Redesigning a minibinder against proteasome activator 28

The target was proteasome activator 28 from Dictyostelium discoideum.

Target sequence: MSKNNSTVIKMDEQVLKYKEDLYEKTVHHLKVTIPKKIAEYQELAKSYGQNSENEQDGQTSKKRKLDSEDYVLMPIEDLIKTNRVIMETHQKFKKAYIELIETFSVIRGWISLNIPRIEDGNNFGVDVQEDIITQITKLEEVYTSLLDGSESYFASRASLVKKILKHKDIEAYRYSLAQVDEKEFTRFSFSYFDLANNYATTYSLIVKNFAKLETPRPTNASNIY

Starting binder sequence: SSLFDRFQARYSGMSADELKAKKKAIIDRMKSEDDDDDLSDDDVTLYLIMIYALDELYRKATQ

Every structure and binding outcome here was predicted by computation, and none was measured.

1. The first step made the change p.Arg59Trp in binder helix 3, where the arginine lay against the target's like-charged Arg84. What this did was reduce predicted binding, and the starting design was retained. The variant could not be placed reliably on the target, so its contacts offered no explanation. Removing an apparent charge repulsion was not enough by itself.

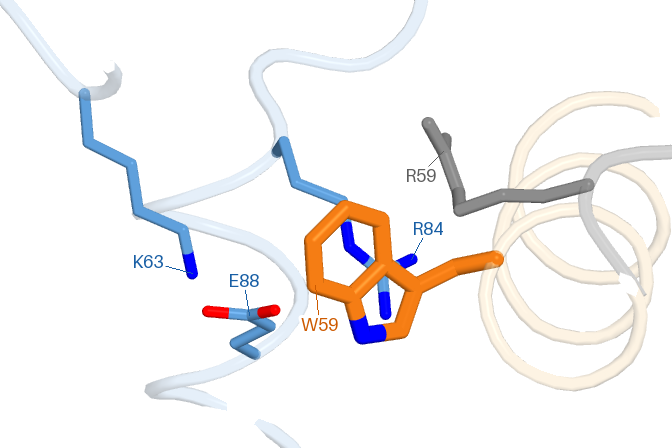
The change p.Arg59Trp, with the old side chain in gray, the new one in orange and target Lys63, Arg84 and Glu88 in blue. In every panel, a dashed line is a polar contact in that particular model; only those that persist from model to model count as bonds in the text.

2. This step paired p.Arg59Trp with p.Lys23Ala, replacing binder residues near target Arg84 and Lys81, respectively. When the pair was modeled, the complex was about as stable as before, and neither change was kept. Trp59 rested on target Arg84 and Glu88, while Ala23 made no lasting contact. Since tryptophan alone had fared worse, p.Lys23Ala apparently compensated, perhaps by relieving repulsion from target Lys81.

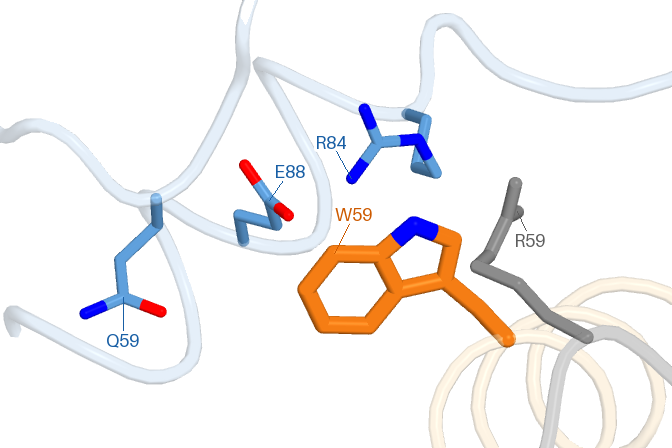
The change p.Arg59Trp with target Gln59, Arg84 and Glu88.

3. Next came p.Ala9Glu, p.Tyr52Met, p.Asp55Gln and p.Glu56Leu. Binder Ala9 had no steady partner, Tyr52 lay against target Thr82, Met87 and Phe154, Asp55 grazed target Lys81, and Glu56 formed a salt bridge with target Arg84. With these changes, predicted binding weakened, and they were dropped. No dependable bound structure emerged, and no single change could be blamed.

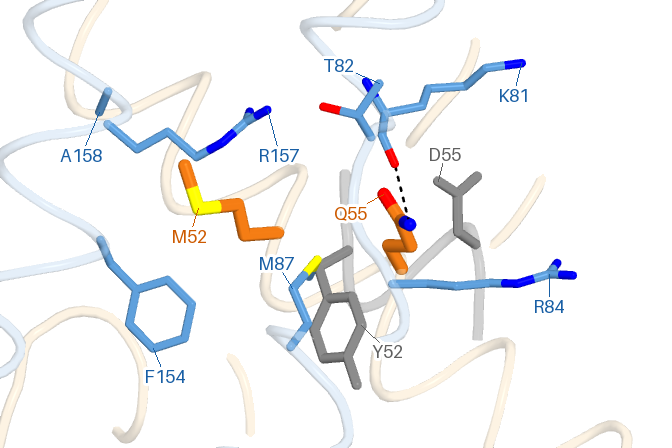
The changes p.Tyr52Met and p.Asp55Gln with target Lys81, Thr82, Met87 and Phe154.

4. This step combined p.Thr45Val, p.Tyr52Ala, p.Asp55Gln and p.Arg59Trp, all in helix 3. Binder Thr45 had touched target Phe154 and Ala155; the others had the contacts already described. Against the starting design, the variant was predicted to bind slightly tighter, and it became the best design so far. On the target, Ala158 now met binder Val45, Met87 and Phe154 met Ala52, Lys81 met Gln55, and Arg84 met Trp59. Binder helix 1 also joined in, with Phe4 against target Met87 and Gln91 and Asp5 paired with target Lys94. Shrinking residue 52 may have helped Phe4 approach, although Phe4 had also reached target Met87 in step 2, with the tyrosine present.

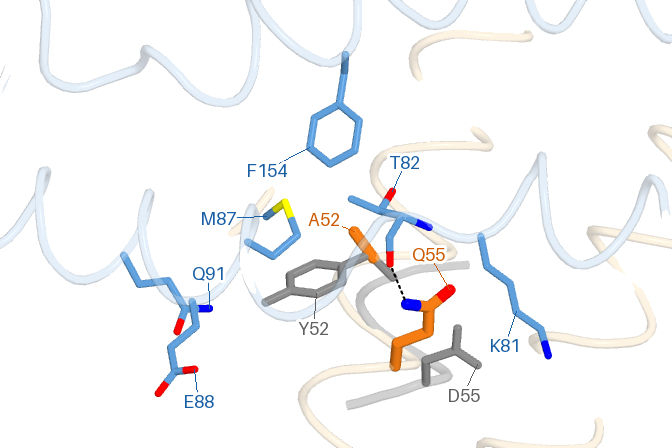
The changes p.Tyr52Ala and p.Asp55Gln with target Lys81, Thr82, Met87 and Phe154.

5. The changes p.Val45Gly and p.Gln55Tyr replaced helix 3 residues that touched target Ala158 and Lys81, respectively. With both introduced, computed affinity fell sharply, and they were discarded. The binder's position became uncertain. Glycine may have cost both packing and helix stability, but the bulky tyrosine could also have contributed.

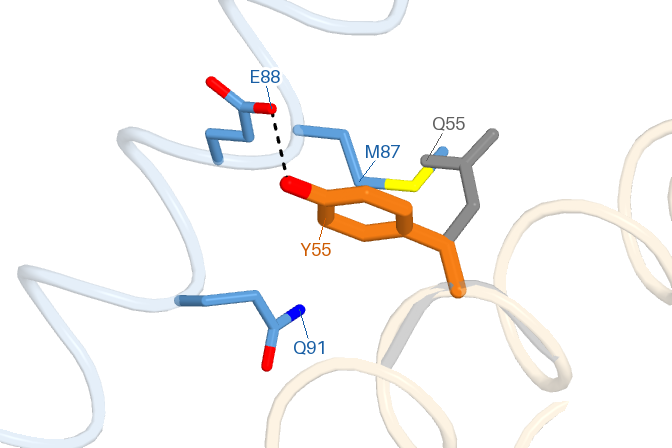
The change p.Gln55Tyr with target Met87, Glu88 and Gln91, the old binder superimposed on the new pose.

6. This step tested p.Met30Phe in helix 2 and p.Val44Ala in helix 3. Met30 had touched target Ile80 and Leu165, and Val44 target Ala158 and Lys162. The net effect was to leave predicted binding about as it was, so the pair was not kept. Phe30 additionally reached target Val161 and Lys162, while binder residues 44 and 45 both lost target Ala158. Gains and losses may have canceled.

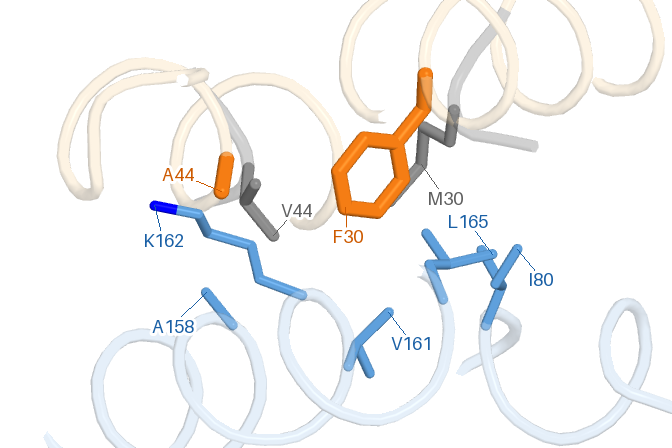
The changes p.Met30Phe and p.Val44Ala with target Ile80, Ala158, Val161, Lys162 and Leu165.

7. Helix 3 next received p.Val44Ala, p.Leu48Ile and p.Ile49Thr. Val44 had contacted target Ala158 and Lys162; Leu48, target Ile80, Phe154, Arg157 and Ala158; and Ile49, target Phe154. When these changes were modeled, the complex was stabilized, and all were carried forward. Ile48 exchanged target Arg157 for Val161, giving it wholly nonpolar partners, while Ala44 and Thr49 only brushed the surface. Binder Phe4 gained target Phe154, and binder Ser2 gained target Glu151. A better hydrophobic fit was a plausible cause, though no change was tested alone.

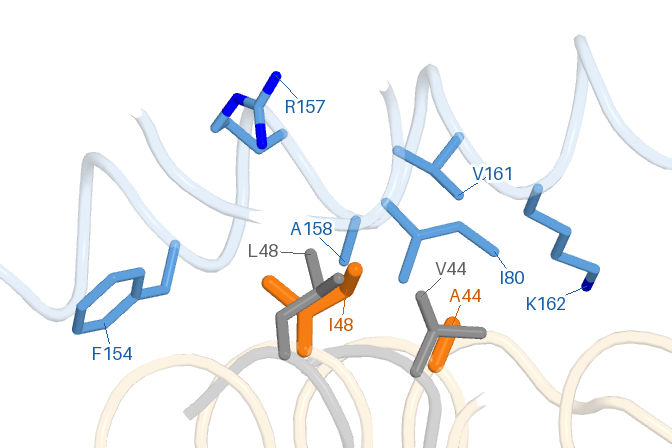
The changes p.Leu48Ile and p.Val44Ala with target Ile80, Phe154, Ala158, Val161 and Lys162.

8. The changes p.Phe4Ile and p.Met30Trp replaced the ring lying on target Met87 and Phe154 and the methionine on target Leu165. With this pair, modeled binding weakened greatly, and it was set aside. No convincing binding arrangement remained. Isoleucine may have been a poor substitute for the flat ring, or tryptophan too large at position 30, where phenylalanine had been tolerated.

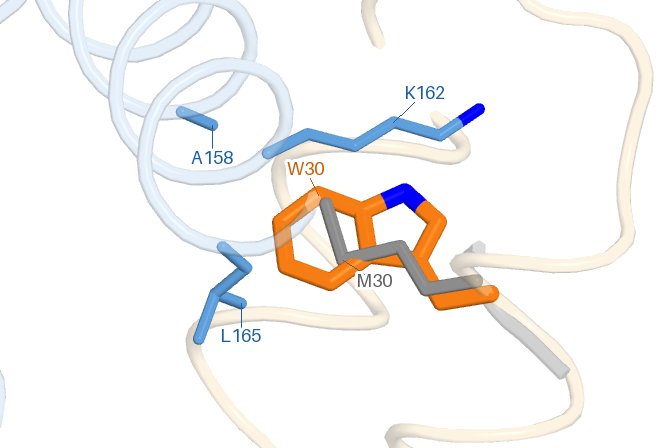
The change p.Met30Trp with target Ala158, Lys162 and Leu165, the old binder superimposed on the new pose.

9. The single change p.Asp38Lys reversed the charge of a binder loop residue with no lasting target contact. Compared with the best design so far, the variant was predicted to bind tighter, and it was adopted. Lys38 likewise found no steady partner, although binder Ile51 now touched target Lys81. The contacts did not readily explain the gain; lysine may have eased repulsion within this very acidic stretch of the binder.

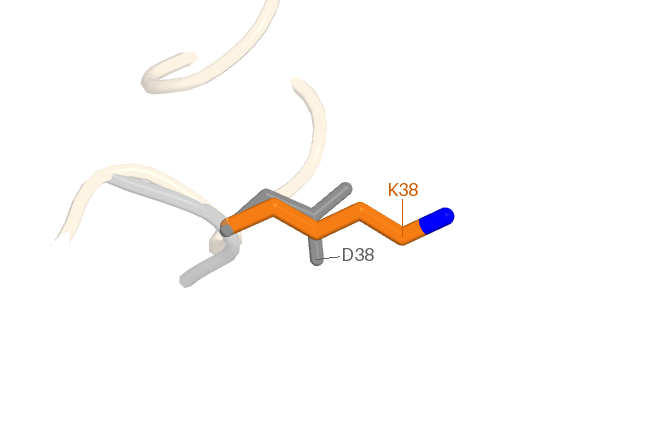
The change p.Asp38Lys, with no target residue near enough to be drawn.

10. This step combined p.Ser2Lys, p.Ala44Trp, p.Val45Tyr and p.Ile51Gln. Near the binder's amino terminus, Ser2 had touched target Asp148 and Glu151. In helix 3, Ala44 had met target Lys162, Val45 target Ala155 and Ala158, and Ile51 target Lys81. With these changes introduced, predicted affinity fell steeply, and none was kept. The complex could not be modeled with confidence. Large rings at positions 44 and 45 may have crowded a closely fitting surface, but the other changes could not be excluded as causes.

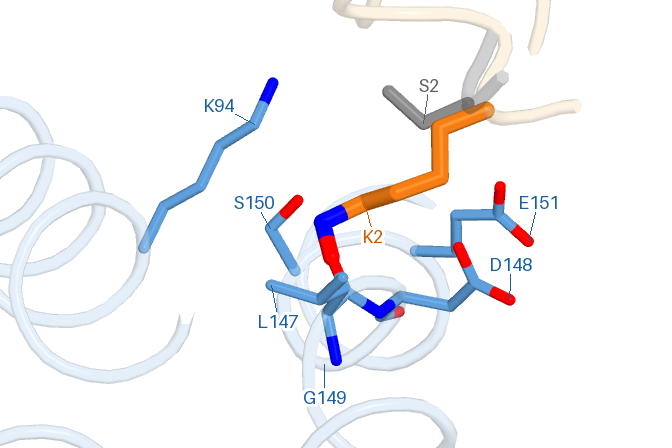
The change p.Ser2Lys with target Lys94, Asp148 and Glu151.

11. The changes p.Ser40Tyr and p.Trp59Ser replaced a loop serine that grazed target Lys162 and the tryptophan covering target Arg84 and Met87. What they did was greatly reduce predicted binding, and both were dropped. No reliable placement was found. Losing the broad ring may have mattered in this design, even though introducing it had hurt in step 1; alternatively, tyrosine may have disturbed the loop.

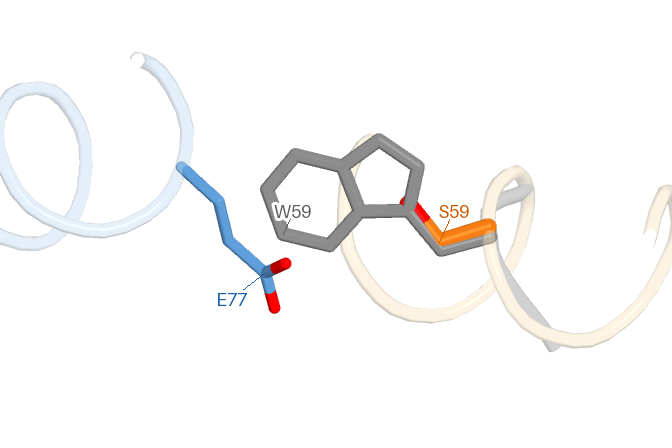
The change p.Trp59Ser with target Glu77, the old binder superimposed on the new pose.

12. Next came p.Phe4Trp, p.Lys31Arg, p.Asp37Trp and p.Glu56Ile. Binder Phe4 had rested on target Met87 and Phe154, and Glu56 had brushed target Met87 and Gln91. Binder Lys31 and Asp37 had formed salt bridges with target Glu77 and Lys166, respectively. When the set was modeled, the complex was strongly destabilized, and the set was rejected. The new contacts were uncertain, but crowding at position 4 and loss of the loop's salt bridge at position 37 were both plausible causes.

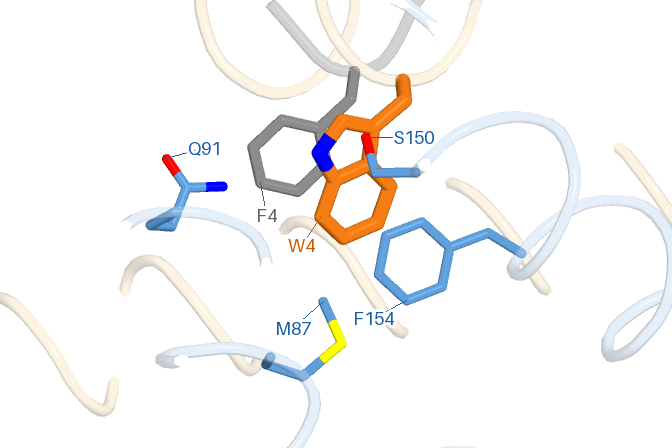
The change p.Phe4Trp with target Met87, Gln91, Ser150 and Phe154.

13. This step paired p.Lys23Met with p.Lys60Glu. In helix 2, Lys23 had pressed against the target's like-charged Lys81, whereas Lys60 in helix 3 had no steady partner. With these changes, predicted binding improved, and both were kept. Met23 still lay against target Lys81, probably preserving packing without the repulsion, in agreement with step 2. Glu60 made no lasting contact, though a longer-range charge effect remained possible.

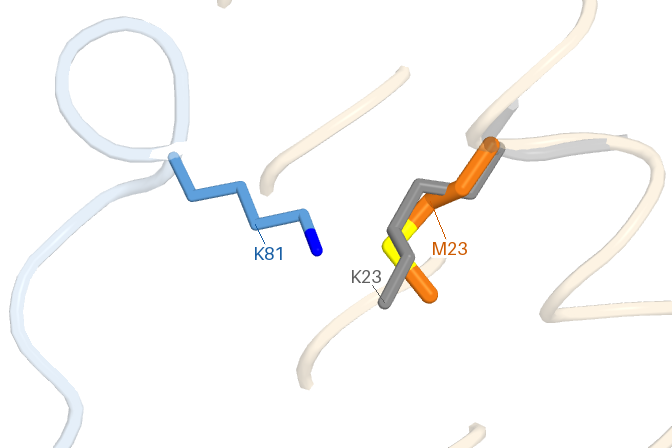
The change p.Lys23Met with target Lys81.

14. The changes p.Ile26Thr, p.Asp37Gly and p.Ala52Gln followed. Ile26 in helix 2 had no regular target contact, Asp37 paired with target Lys166, and Ala52 touched target Met87 and Phe154. Against the best design so far, this variant was predicted to bind far more weakly and was discarded. It had no well-defined bound position. Possible reasons included the lost salt bridge, a looser binder fold and a polar amide on a nonpolar patch. Size alone seemed unlikely, since position 52 had once held tyrosine.

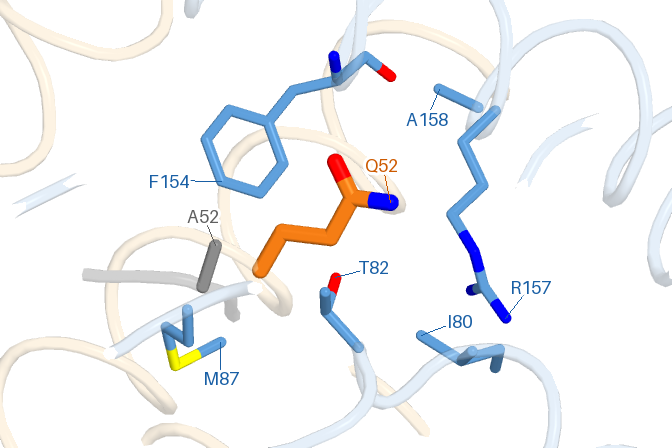
The change p.Ala52Gln with target Ile80, Thr82, Met87 and Phe154.

15. This step made p.Glu56Leu and p.Gln63Ala. Glu56 had only skimmed target Met87 and Gln91, and the terminal Gln63 had grazed target Arg84. With the pair introduced, computed affinity rose slightly, and both were carried forward. Leu56 settled against target Gln91, while Ala63 had no steady partner. Leucine's packing may have helped. It had appeared among the unfavorable changes of step 3, but at that stage Glu56 still had a salt bridge to lose.

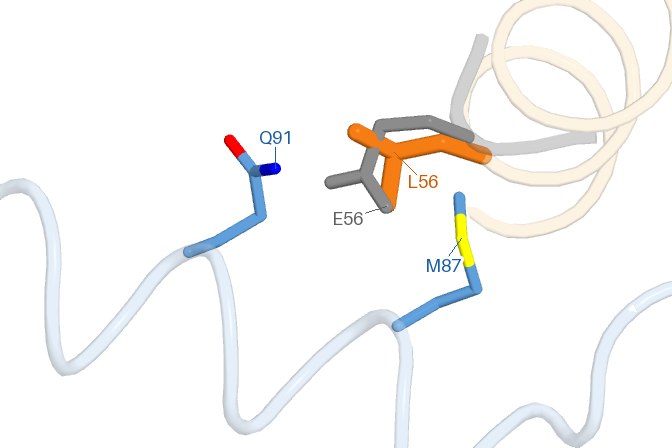
The change p.Glu56Leu with target Met87 and Gln91.

16. The changes p.Lys22Glu, p.Glu33Asp and p.Asp36Glu altered helix 2 residues that lacked steady target contacts. Their effect was a slight boost in predicted binding, and they were kept. None of the new side chains engaged the target. Binder Ser2 gained contact with target Asp148, but binder Asp5 also drew near that like charge, so the contacts left the small gain unexplained.

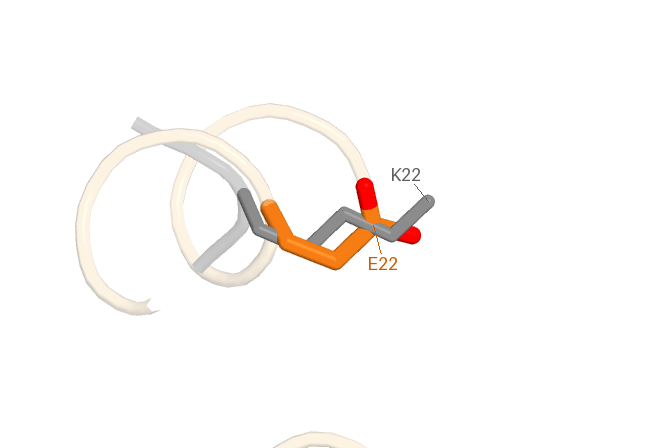
The change p.Lys22Glu, with no target residue near enough to be drawn.

17. This step combined p.Lys31Ile, p.Asp34Ala and p.Ala52Tyr. In helix 2, Lys31 had paired with target Glu77, and Asp34 had paired with target Lys166 while touching target Leu165. Ala52 had rested on target Met87 and Phe154. When the changes were modeled, the stability of the complex was essentially unaffected, and they were not adopted. Ile31 met target Ile76 and Ile80, and Ala34 kept target Leu165. Tyr52 packed broadly and formed hydrogen bonds with target Arg157 and the backbone of target Ile80. These gains may only have offset the lost salt bridges and the lost contacts with target Glu151.

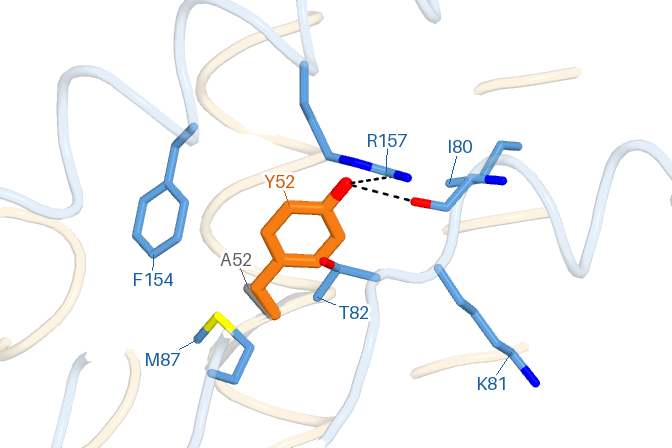
The change p.Ala52Tyr with target Ile80, Met87, Phe154 and Arg157.

The best design overall came from step 16 and carried the changes of steps 4, 7, 9, 13, 15 and 16. It was predicted to bind far better than the starting design, and its interface was modeled with confidence.

Final binder sequence: SSLFDRFQARYSGMSADELKAEMKAIIDRMKSDDDEDKLSDDDAVLYITMIAALQLLYWEATA

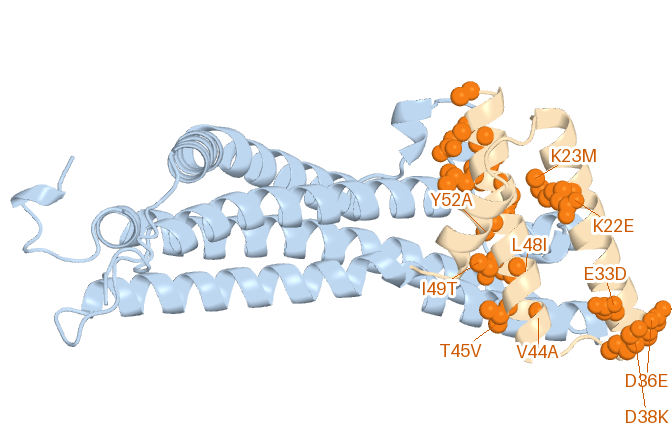
The whole final complex, with the target in pale blue, the binder in pale orange and side chains that differ from the start as orange spheres.

The predictions favored a binder with a closely fitted nonpolar center. Binder Ile48 covered target Ile80, Phe154, Ala158 and Val161, while the aromatic Phe4 and small Ala52 shared target Met87 and Phe154. Compact side chains at binder positions 44 and 45 suited the surface around target Ala155, Ala158 and Lys162, and the hydrophobic Ile27 and Met30 met target Ile80 and Leu165, respectively. Around target Lys81, the models favored the uncharged binder residues Met23, Ile51 and Gln55, the last also hydrogen-bonding to the backbone of target Thr82. Binder Leu56 and Trp59 extended the packing to target Gln91 and Arg84, although the tryptophan was acceptable only alongside other changes.

At the rim, the favored design used complementary charges: binder Asp5 with target Lys94, Lys31 with target Glu77, Asp34 and Asp37 with target Lys166, and Asp41 with target Lys162. The backbone of binder Ser2 and Leu3 formed hydrogen bonds with target Asp148 and Glu151, and lysine was preferred to aspartate at binder position 38 despite making no steady contact. The predictions argued against a positive charge beside target Lys81 and, within the binder, against large rings at positions 44 and 45, glycine at 45, glutamine at 52, and replacing Phe4, Asp37 or an established Trp59. Because these cautions came from changes made in groups, each remained an inference.